Target, a large polyvalent protein associated domain-containing protein from Micrococcaceae: MTVYVSATDTAKLVKRTLKAQFPDTKFSVRTLKYAGGATVDVEWVHGPTTPAVDAIVKDFEGTAPDATGDFSDPITHTKDGQQIHYGARHIHTRRMITRATYESIQNEVIASLNIGLLHSQRIFPVPSLVLKEVPHFPAAQGDVHEFIRALAENRAELPD

Starting minibinder, 63 residues: MKFYFYKSGGKEEYALFISEEELKRFLKQFPKTKRAKRIKKRILKKFKELGGVEIPKRELEQL

Predicted complex (target, then binder):
């Protein structure tokens, strides 16, 4: 027999599990409903890495892409011999970072690129122009912001 | 309403604000509903705590 767990109850289980595994981190766990389903949205500041949280919350995800990638199929989970279907189709995780941490990582990117410039006669102008716009303007976008965000998501230790 | 979205590691789209002035201009475009007011309050609280805010597209779709 398969037990169904609603999206709201799934969010409660996720929050309890994350609190047990990472007791020093405050998690915001919310259910967002839309036409055709619901998600559970998990947010926290700094704390554990995104991969560490993803490894835990994937055990509560209600669907997976089928072989074609065009559709999502329910996942049958097993816990203690009990088959379970979770009502939240997806669980989204977001490790939030402070502006100070973002700027610190930007400075690391600038330093890394300047190491490359020390081996070249050419000036590398892109980081200074793009990084200036990224901190202050939504139009500063594309690969540099995604790169900084990815570094932050995977960095094991961020300042408290 | 007019806003810009970014992807982070291929996960989802979001709008990034690190300027309070730009954020407040963006928030003025929200509808005058109770839901929008709650979302604005949450966004401004995050900005105060973090010095910047990432607003997922999915959250804006709740407007």

The site on the target has a small hydrophobic patch, Val45 and Met96, in mostly polar surroundings: acidic Asp41 and Glu43, basic Arg30, Arg94, Arg99 and Arg149, and the rings of His92 and His145. The binder meets it with three strands, two helices and their connecting loops. All structures and binding effects here are computed predictions, with no laboratory measurement behind them.

## Candidate 1: L50S/E54Y

Binder Leu50, in helix 2, rests on target Val45 and Met96 and shares a backbone hydrogen bond with Arg99. Binder Glu54, in strand 3, forms salt bridges with target Arg94 and Arg149. When L50S/E54Y is introduced into the starting sequence, predicted binding is greatly weakened. No reliable pose emerges. Losing both hydrophobic cover and charge pairing is a plausible cause, and the start remains the parent sequence, the best design so far.

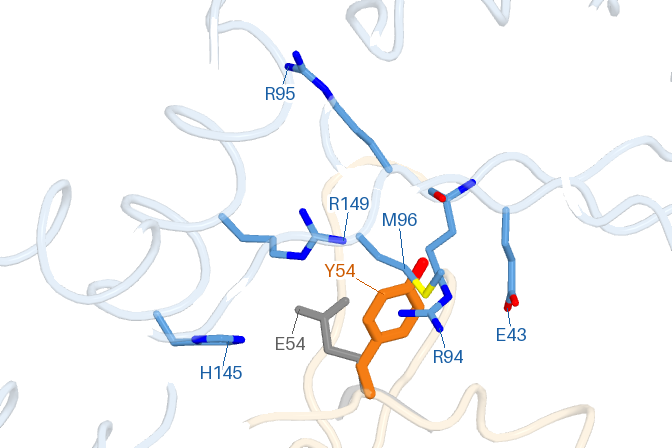
E54Y laid onto the earlier pose, with the old side chain gray, the new one orange, and target residues including Arg94 and Arg149 blue. Throughout, dashed lines are the polar contacts of just the one model drawn; the text goes by what most predictions agree on, which may be fewer bonds.

## Candidate 2: K46L/E54D

Binder Lys46, in helix 2, pairs with target Glu43 and touches Met96, though it lies near the like-charged Arg94. Binder Glu54 bridges target Arg94 and Arg149. Relative to the parent sequence, this variant reduces predicted binding. The new leucine still touches target Met96, and the aspartate keeps the bridges, but the pose moves and binder Tyr14 leaves target His145. The lost lysine charge or the shorter acid could be responsible.

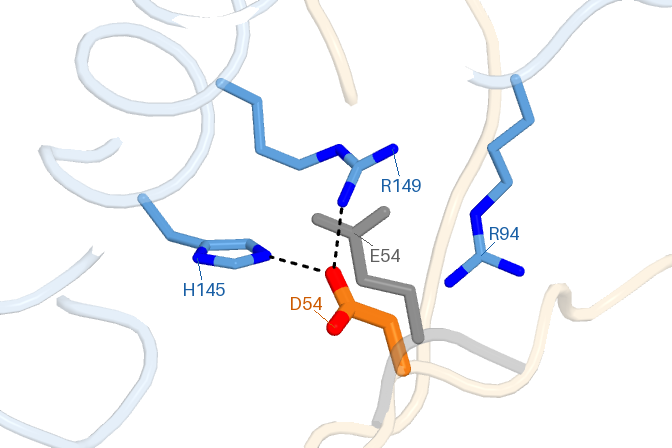
E54D with target Arg94, His145 and Arg149.

## Candidate 3: R58Q/Q62D

In binder helix 3, Arg58 pairs with target Asp41 and lies against His92, while binder Gln62 only grazes target Leu32 and Lys33. The binder bearing R58Q/Q62D is predicted to fall far short of the parent sequence. It cannot be placed with confidence. Removing a positive charge and adding a negative one probably suits the neighborhood of target Asp41 poorly.

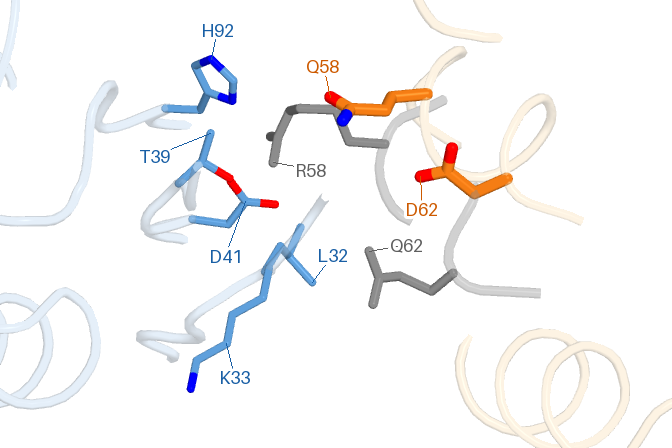
R58Q/Q62D with target Leu32, Lys33, Asp41 and His92.

## Candidate 4: S19E/E49K

Neither binder Ser19, in a loop, nor Glu49, in helix 2, has a lasting target contact. When S19E/E49K is introduced, predicted binding improves, and both substitutions are carried forward. Binder Glu19 forms a salt bridge with target Arg99, while the new lysine finds no partner. The bridge is a plausible explanation, although neither change is tested alone.

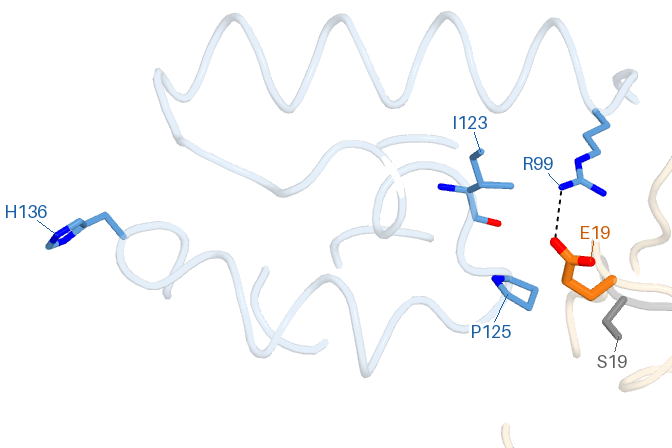
S19E with target Arg99, Ile123, Pro125 and His136.

## Candidate 5: E12S/Q62G

In the new parent sequence, binder Glu12 in strand 2 pairs with target Arg94, and binder Gln62 rests on target Leu32. The effect of E12S/Q62G is to lower modelled binding. Neither replacement holds a target contact. The small residues presumably give up useful interactions, and glycine may also loosen the helix end.

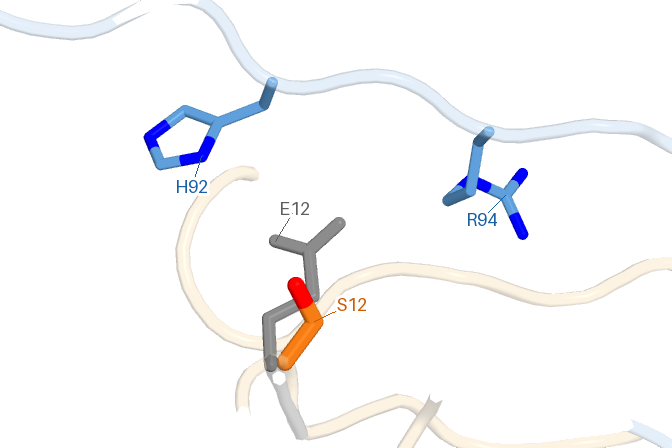
E12S with target His92 and Arg94.

## Candidate 6: K46L/L50F

Binder Lys46 pairs with target Glu43, and one helical turn away, binder Leu50 covers target Val45, Met96 and Thr98. The binder bearing K46L/L50F greatly underperforms the parent sequence in the prediction. No trustworthy pose is found. The ring may be too bulky for this patch, and leucine at 46 again forfeits a salt bridge.

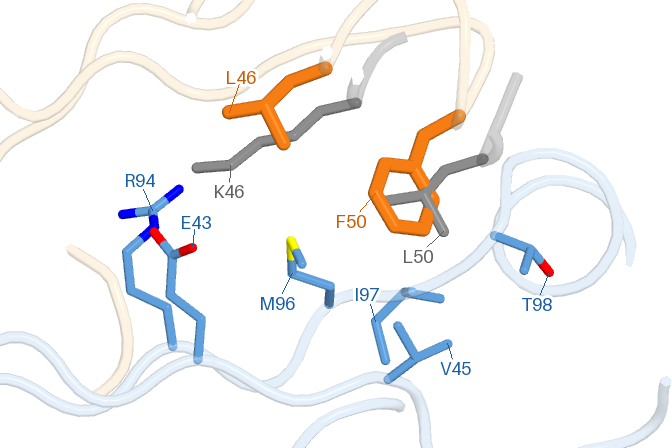
K46L/L50F with target Glu43, Val45, Met96 and Thr98.

## Candidate 7: E22D/R58F

Binder Glu22, in helix 1, makes no persistent contact with the target, whereas binder Arg58 engages target Asp41 and His92. When E22D/R58F is introduced, predicted binding drops sharply, with no dependable pose. A phenyl ring cannot form a salt bridge with aspartate, so the lost arginine is a suspect, as in candidate 3.

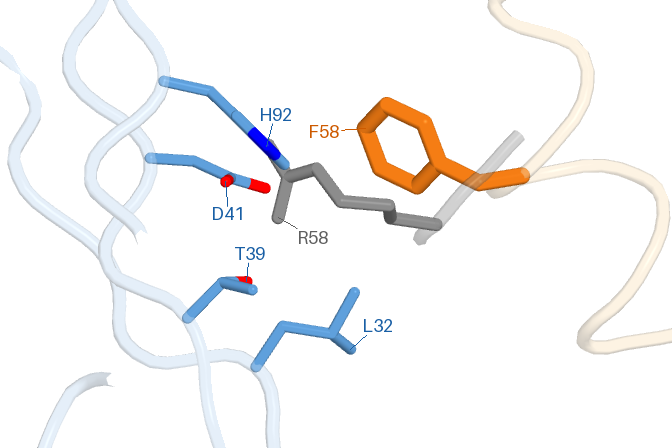
R58F with target Leu32, Thr39, Asp41 and His92.

## Candidate 8: K7Y/E12W

Binder Lys7, in a loop, just brushes target Glu146, and binder Glu12 pairs with target Arg94. What K7Y/E12W does to computed binding is reduce it. The tyrosine remains marginal and the tryptophan has no lasting contact. As the binder moves, its Ser8 loses target Glu153 and its Glu19 loses target Arg99, so the rings seem to offer little in return for lost polar contacts.

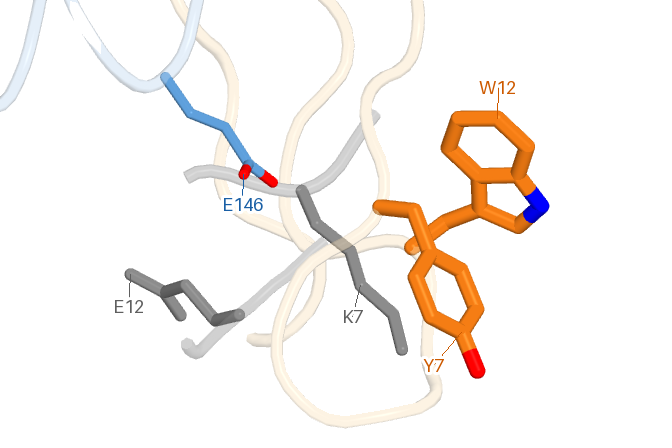
K7Y/E12W with target Glu146, the old binder laid onto the new pose.

## Candidate 9: G9S/E12I/L16F

Binder Gly9 is a loop residue with no regular target partner. In binder strand 2, Glu12 pairs with target Arg94, and Leu16 lies against target Tyr102 and His145. The binder bearing all three substitutions is predicted to underperform the parent sequence. The phenylalanine keeps the leucine's partners, but neither the serine nor the isoleucine engages. The pose changes, and binder Ser8, Lys11 and Glu19 lose their polar links to target Glu153, Asp54 and Arg99, respectively. Together with the missing Glu12 bridge, these losses probably outweigh some added packing elsewhere.

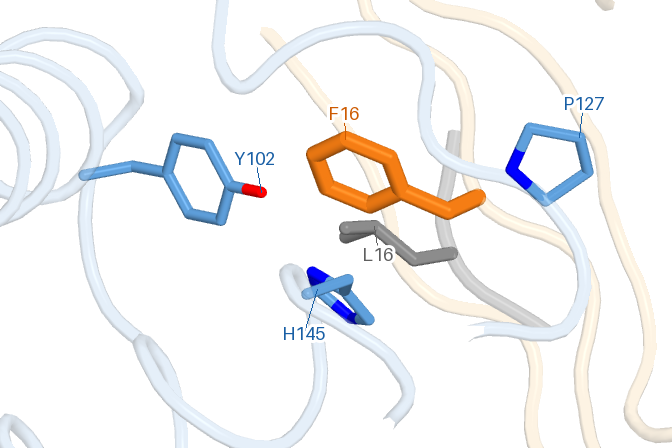
L16F with target Tyr102, Pro127 and His145.

## Candidate 10: F5L/Y6F/G52I

In binder strand 1, Phe5 has no stable target contact and Tyr6 leans on target His145. Binder Gly52, in the loop after helix 2, scarcely reaches target Arg99. When F5L/Y6F/G52I is introduced, modelled binding improves, and all three substitutions join the parent sequence. In an adjusted pose, binder Ile52 lies across target Thr98, Arg99 and Tyr102, and binder Phe6 meets target Gly142, His145 and Glu146. The new leucine stays unengaged. Broader packing at both spots is the likely benefit, with isoleucine filling space that glycine leaves empty.

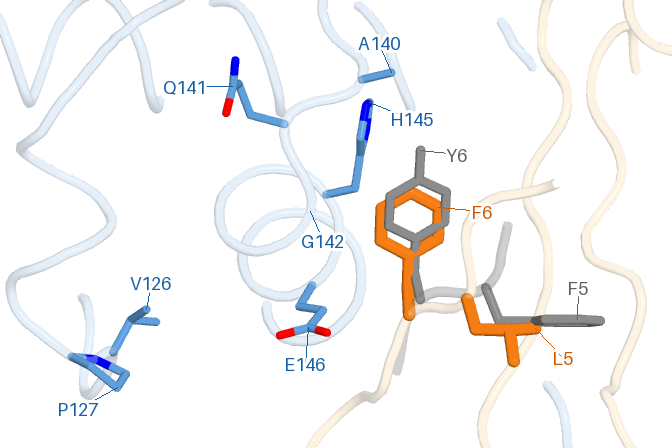
F5L/Y6F with target Gly142, His145 and Glu146.

## Candidate 11: L50W/R58S

Binder Leu50 still covers target Val45, Met96 and Thr98, and binder Arg58 still holds target Asp41 and His92. Relative to the parent sequence, L50W/R58S cuts predicted binding severely. The complex has no convincing pose. Tryptophan may overfill the patch, and serine cannot replace the salt bridge; either could account for the result.

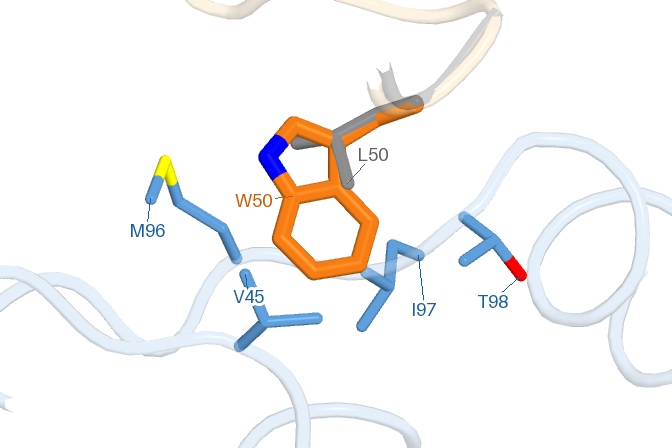
L50W laid onto the earlier pose, with target Val45, Met96, Ile97 and Thr98.

## Candidate 12: I18D/I52A

Binder Ile18, in a loop, hydrogen bonds through its backbone to target Arg99, and binder Ile52 contacts target Thr98, Arg99 and Tyr102. The binder bearing I18D/I52A is computed to do far worse than the parent sequence. The aspartate hydrogen bonds to the backbone of target Arg99, but the alanine only skims Val45 and Met96. The binder also moves, losing contacts from its Phe6, Lys7 and Lys11. This fits a need for bulk at 52, although the new charge at 18 may contribute.

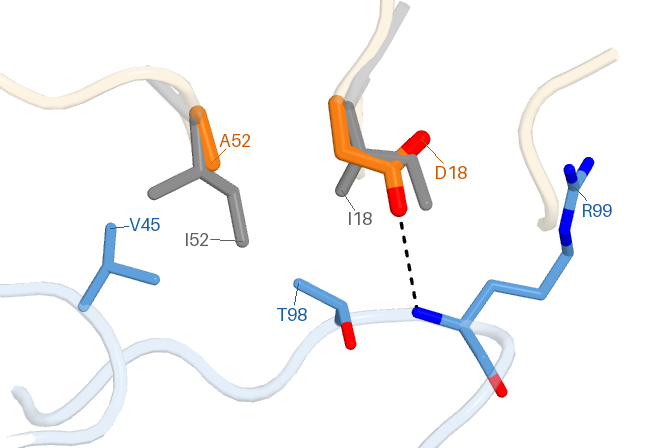
I18D/I52A with target Val45, Thr98 and Arg99, the old binder laid onto the new pose.

## Candidate 13: E12I/E59K

Binder Glu12 pairs with target Arg94, while binder Glu59, in helix 3, has no consistent partner. When E12I/E59K is introduced, predicted binding is essentially unchanged, and the parent sequence is kept. The isoleucine gives up the bridge, the lysine makes a new one to target Asp41, and some other contacts lapse as the pose moves. The gain may roughly offset the losses.

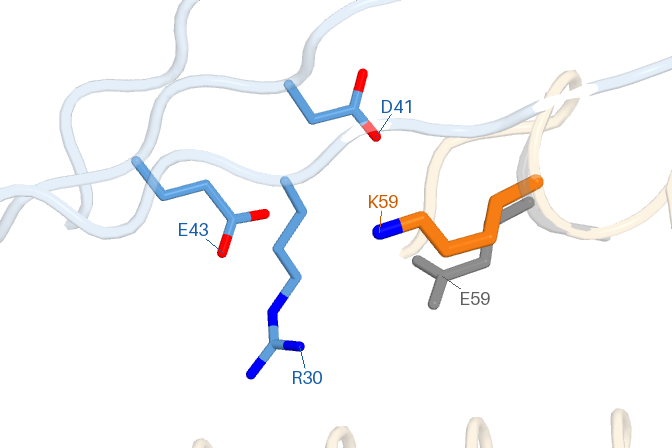
E59K with target Arg30, Asp41 and Glu43.

## Candidate 14: K2F/F3R

Binder Lys2 and Phe3 sit early in strand 1, neither in sustained contact with the target. What K2F/F3R does to predicted binding is improve it, and both substitutions are kept. Binder Arg3 pairs with target Asp143 and lies against His145, while the new phenylalanine finds no partner. The binder resettles, with its Tyr4 on target Glu146, its Leu5 on target Arg149 and its Lys7 bonded to the backbone of target Thr93. These gains appear to outweigh binder Phe6 leaving target Gly142 and His145.

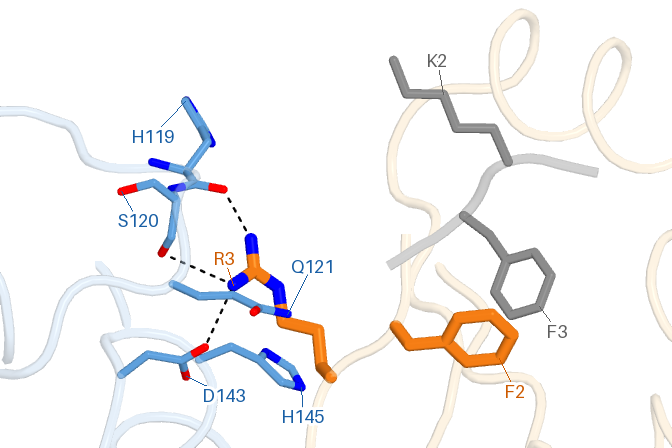
K2F/F3R with target Asp143 and His145, the old binder laid onto the new pose.

## Candidate 15: I52F/E54N

Binder Ile52 rests on target Thr98, Arg99 and Tyr102, and binder Glu54 now pairs with target Arg149. The binder bearing I52F/E54N falls far below the parent sequence in predicted binding. The phenylalanine keeps the packing and adds target Ile97, but the asparagine offers only a backbone hydrogen bond to target Arg94. In the altered pose, binder Leu16 leaves target Tyr102. Losing the negative charge probably hurts, and the larger ring may also displace the binder.

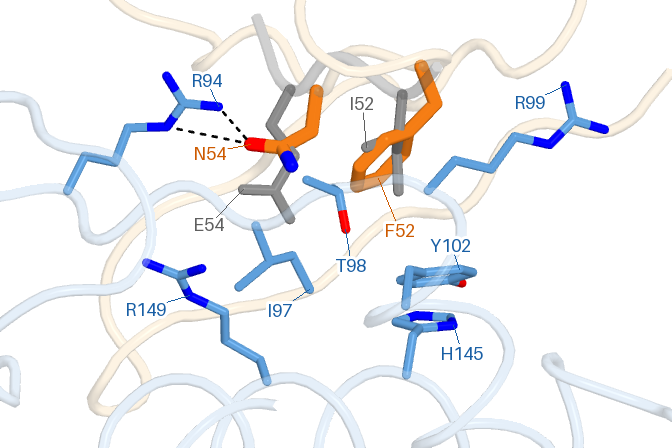
I52F/E54N with target Arg94, Ile97, Thr98, Arg99, Tyr102 and Arg149.

## Candidate 16: E12L/L50I

Binder Glu12 bridges to target Arg94, and binder Leu50 occupies the hydrophobic patch. When E12L/L50I is introduced, modelled binding is much weakened. The isoleucine retains all the partners of Leu50, while the leucine at 12 has none, and binder Tyr4 slips off target Glu146 as the pose changes. The lost bridge and a beta-branched residue in a helix may both cost something, but the contacts do not fully explain so large a drop.

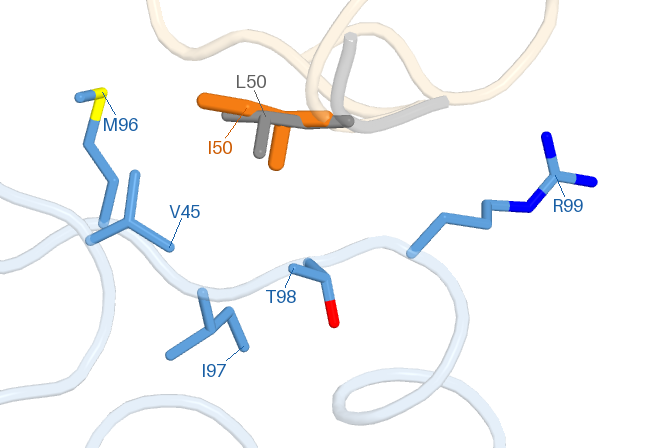
L50I with target Val45, Met96, Thr98 and Arg99.

## Candidate 17: Y4H/E54Y

Binder Tyr4, in strand 1, lies against target Glu146, and binder Glu54 pairs with target Arg149. The effect of Y4H/E54Y is a large reduction in computed binding. The histidine only grazes target Asp143 and Glu146, and the tyrosine touches Arg149 without a salt bridge. Binder Lys7 also loses target Thr93 in the displaced pose. Packing alone seems a poor substitute for charge at 54, though the change at 4 may share the blame.

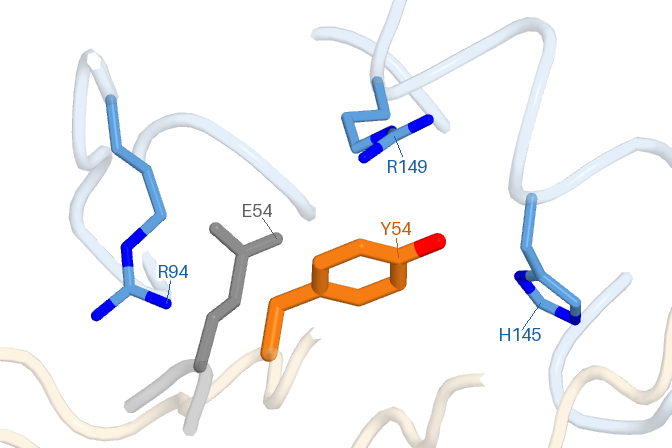
E54Y with target Arg94, His145 and Arg149.

## Candidate 18: L16F/Q62L

Binder Leu16 touches target Tyr102 and His145, while binder Gln62 rests on target Leu32 and hydrogen bonds to the backbone of Lys33. The binder bearing L16F/Q62L is predicted to outperform the parent sequence, and both substitutions are kept. The phenylalanine sits against target Tyr102 and the leucine against target Leu32. The pose adjusts so that binder Ser8, Tyr14 and Arg35 reach target His136, Arg94 and Lys33, respectively, while binder Ile52 leaves Tyr102. Better matched nonpolar surfaces may explain the gain. L16F also appears in the weaker candidate 9, so the accompanying substitutions or the parent sequence seem to matter.

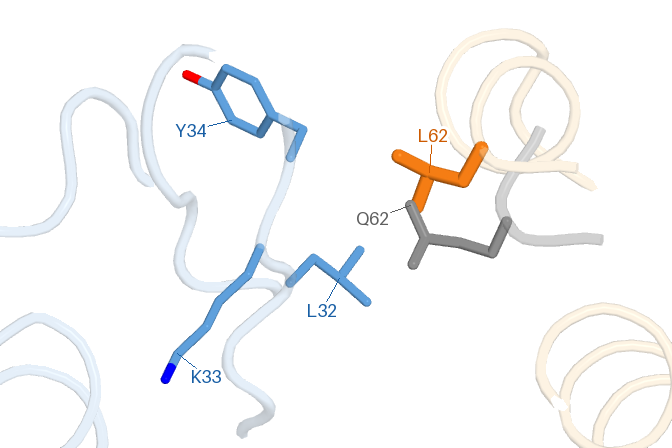
Q62L with target Leu32, Lys33 and Tyr34.

## The resulting design

Candidate 18 is the best design overall, with a confidently modelled interface and predicted binding far better than the start. It carries K2F/F3R/F5L/Y6F/L16F/S19E/E49K/G52I/Q62L.

Final sequence: MFRYLFKSGGKEEYAFFIEEEELKRFLKQFPKTKRAKRIKKRILKKFKKLGIVEIPKRELELL

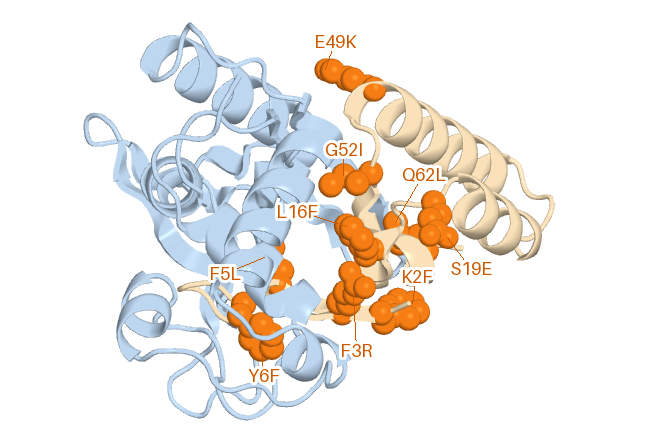
The final complex, with the target pale blue, the binder pale orange, and side chains that differ from the start as orange spheres.

## What this target wants

The predictions favor a fitted hydrophobic center: binder Leu50 on target Val45, Met96 and Thr98, and binder Ile52 along target Ile97 to Arg99. Around it they favor complementary charges, with binder Glu54 between target Arg94 and Arg149, Glu12 at target Arg94, Lys46 at target Glu43, and Arg58 at target Asp41.

At the edges, the favored design adds nonpolar packing: binder Phe6 on target His136 to Pro138, Phe16 on target Tyr102, and Leu62 on target Leu32. Binder Arg3 and Glu19 each accompany a predicted gain, but their salt bridges are absent from the final model, where Arg3 lies against target His145 and Glu146.

The predictions disfavor replacing binder Leu50, even with isoleucine, removing the charge at 46, 54 or 58, and putting alanine or phenylalanine at 52. Losing Glu12 is tolerated only in the candidate that adds a salt bridge elsewhere. Every candidate combines substitutions, so each of these preferences is an inference from the pattern.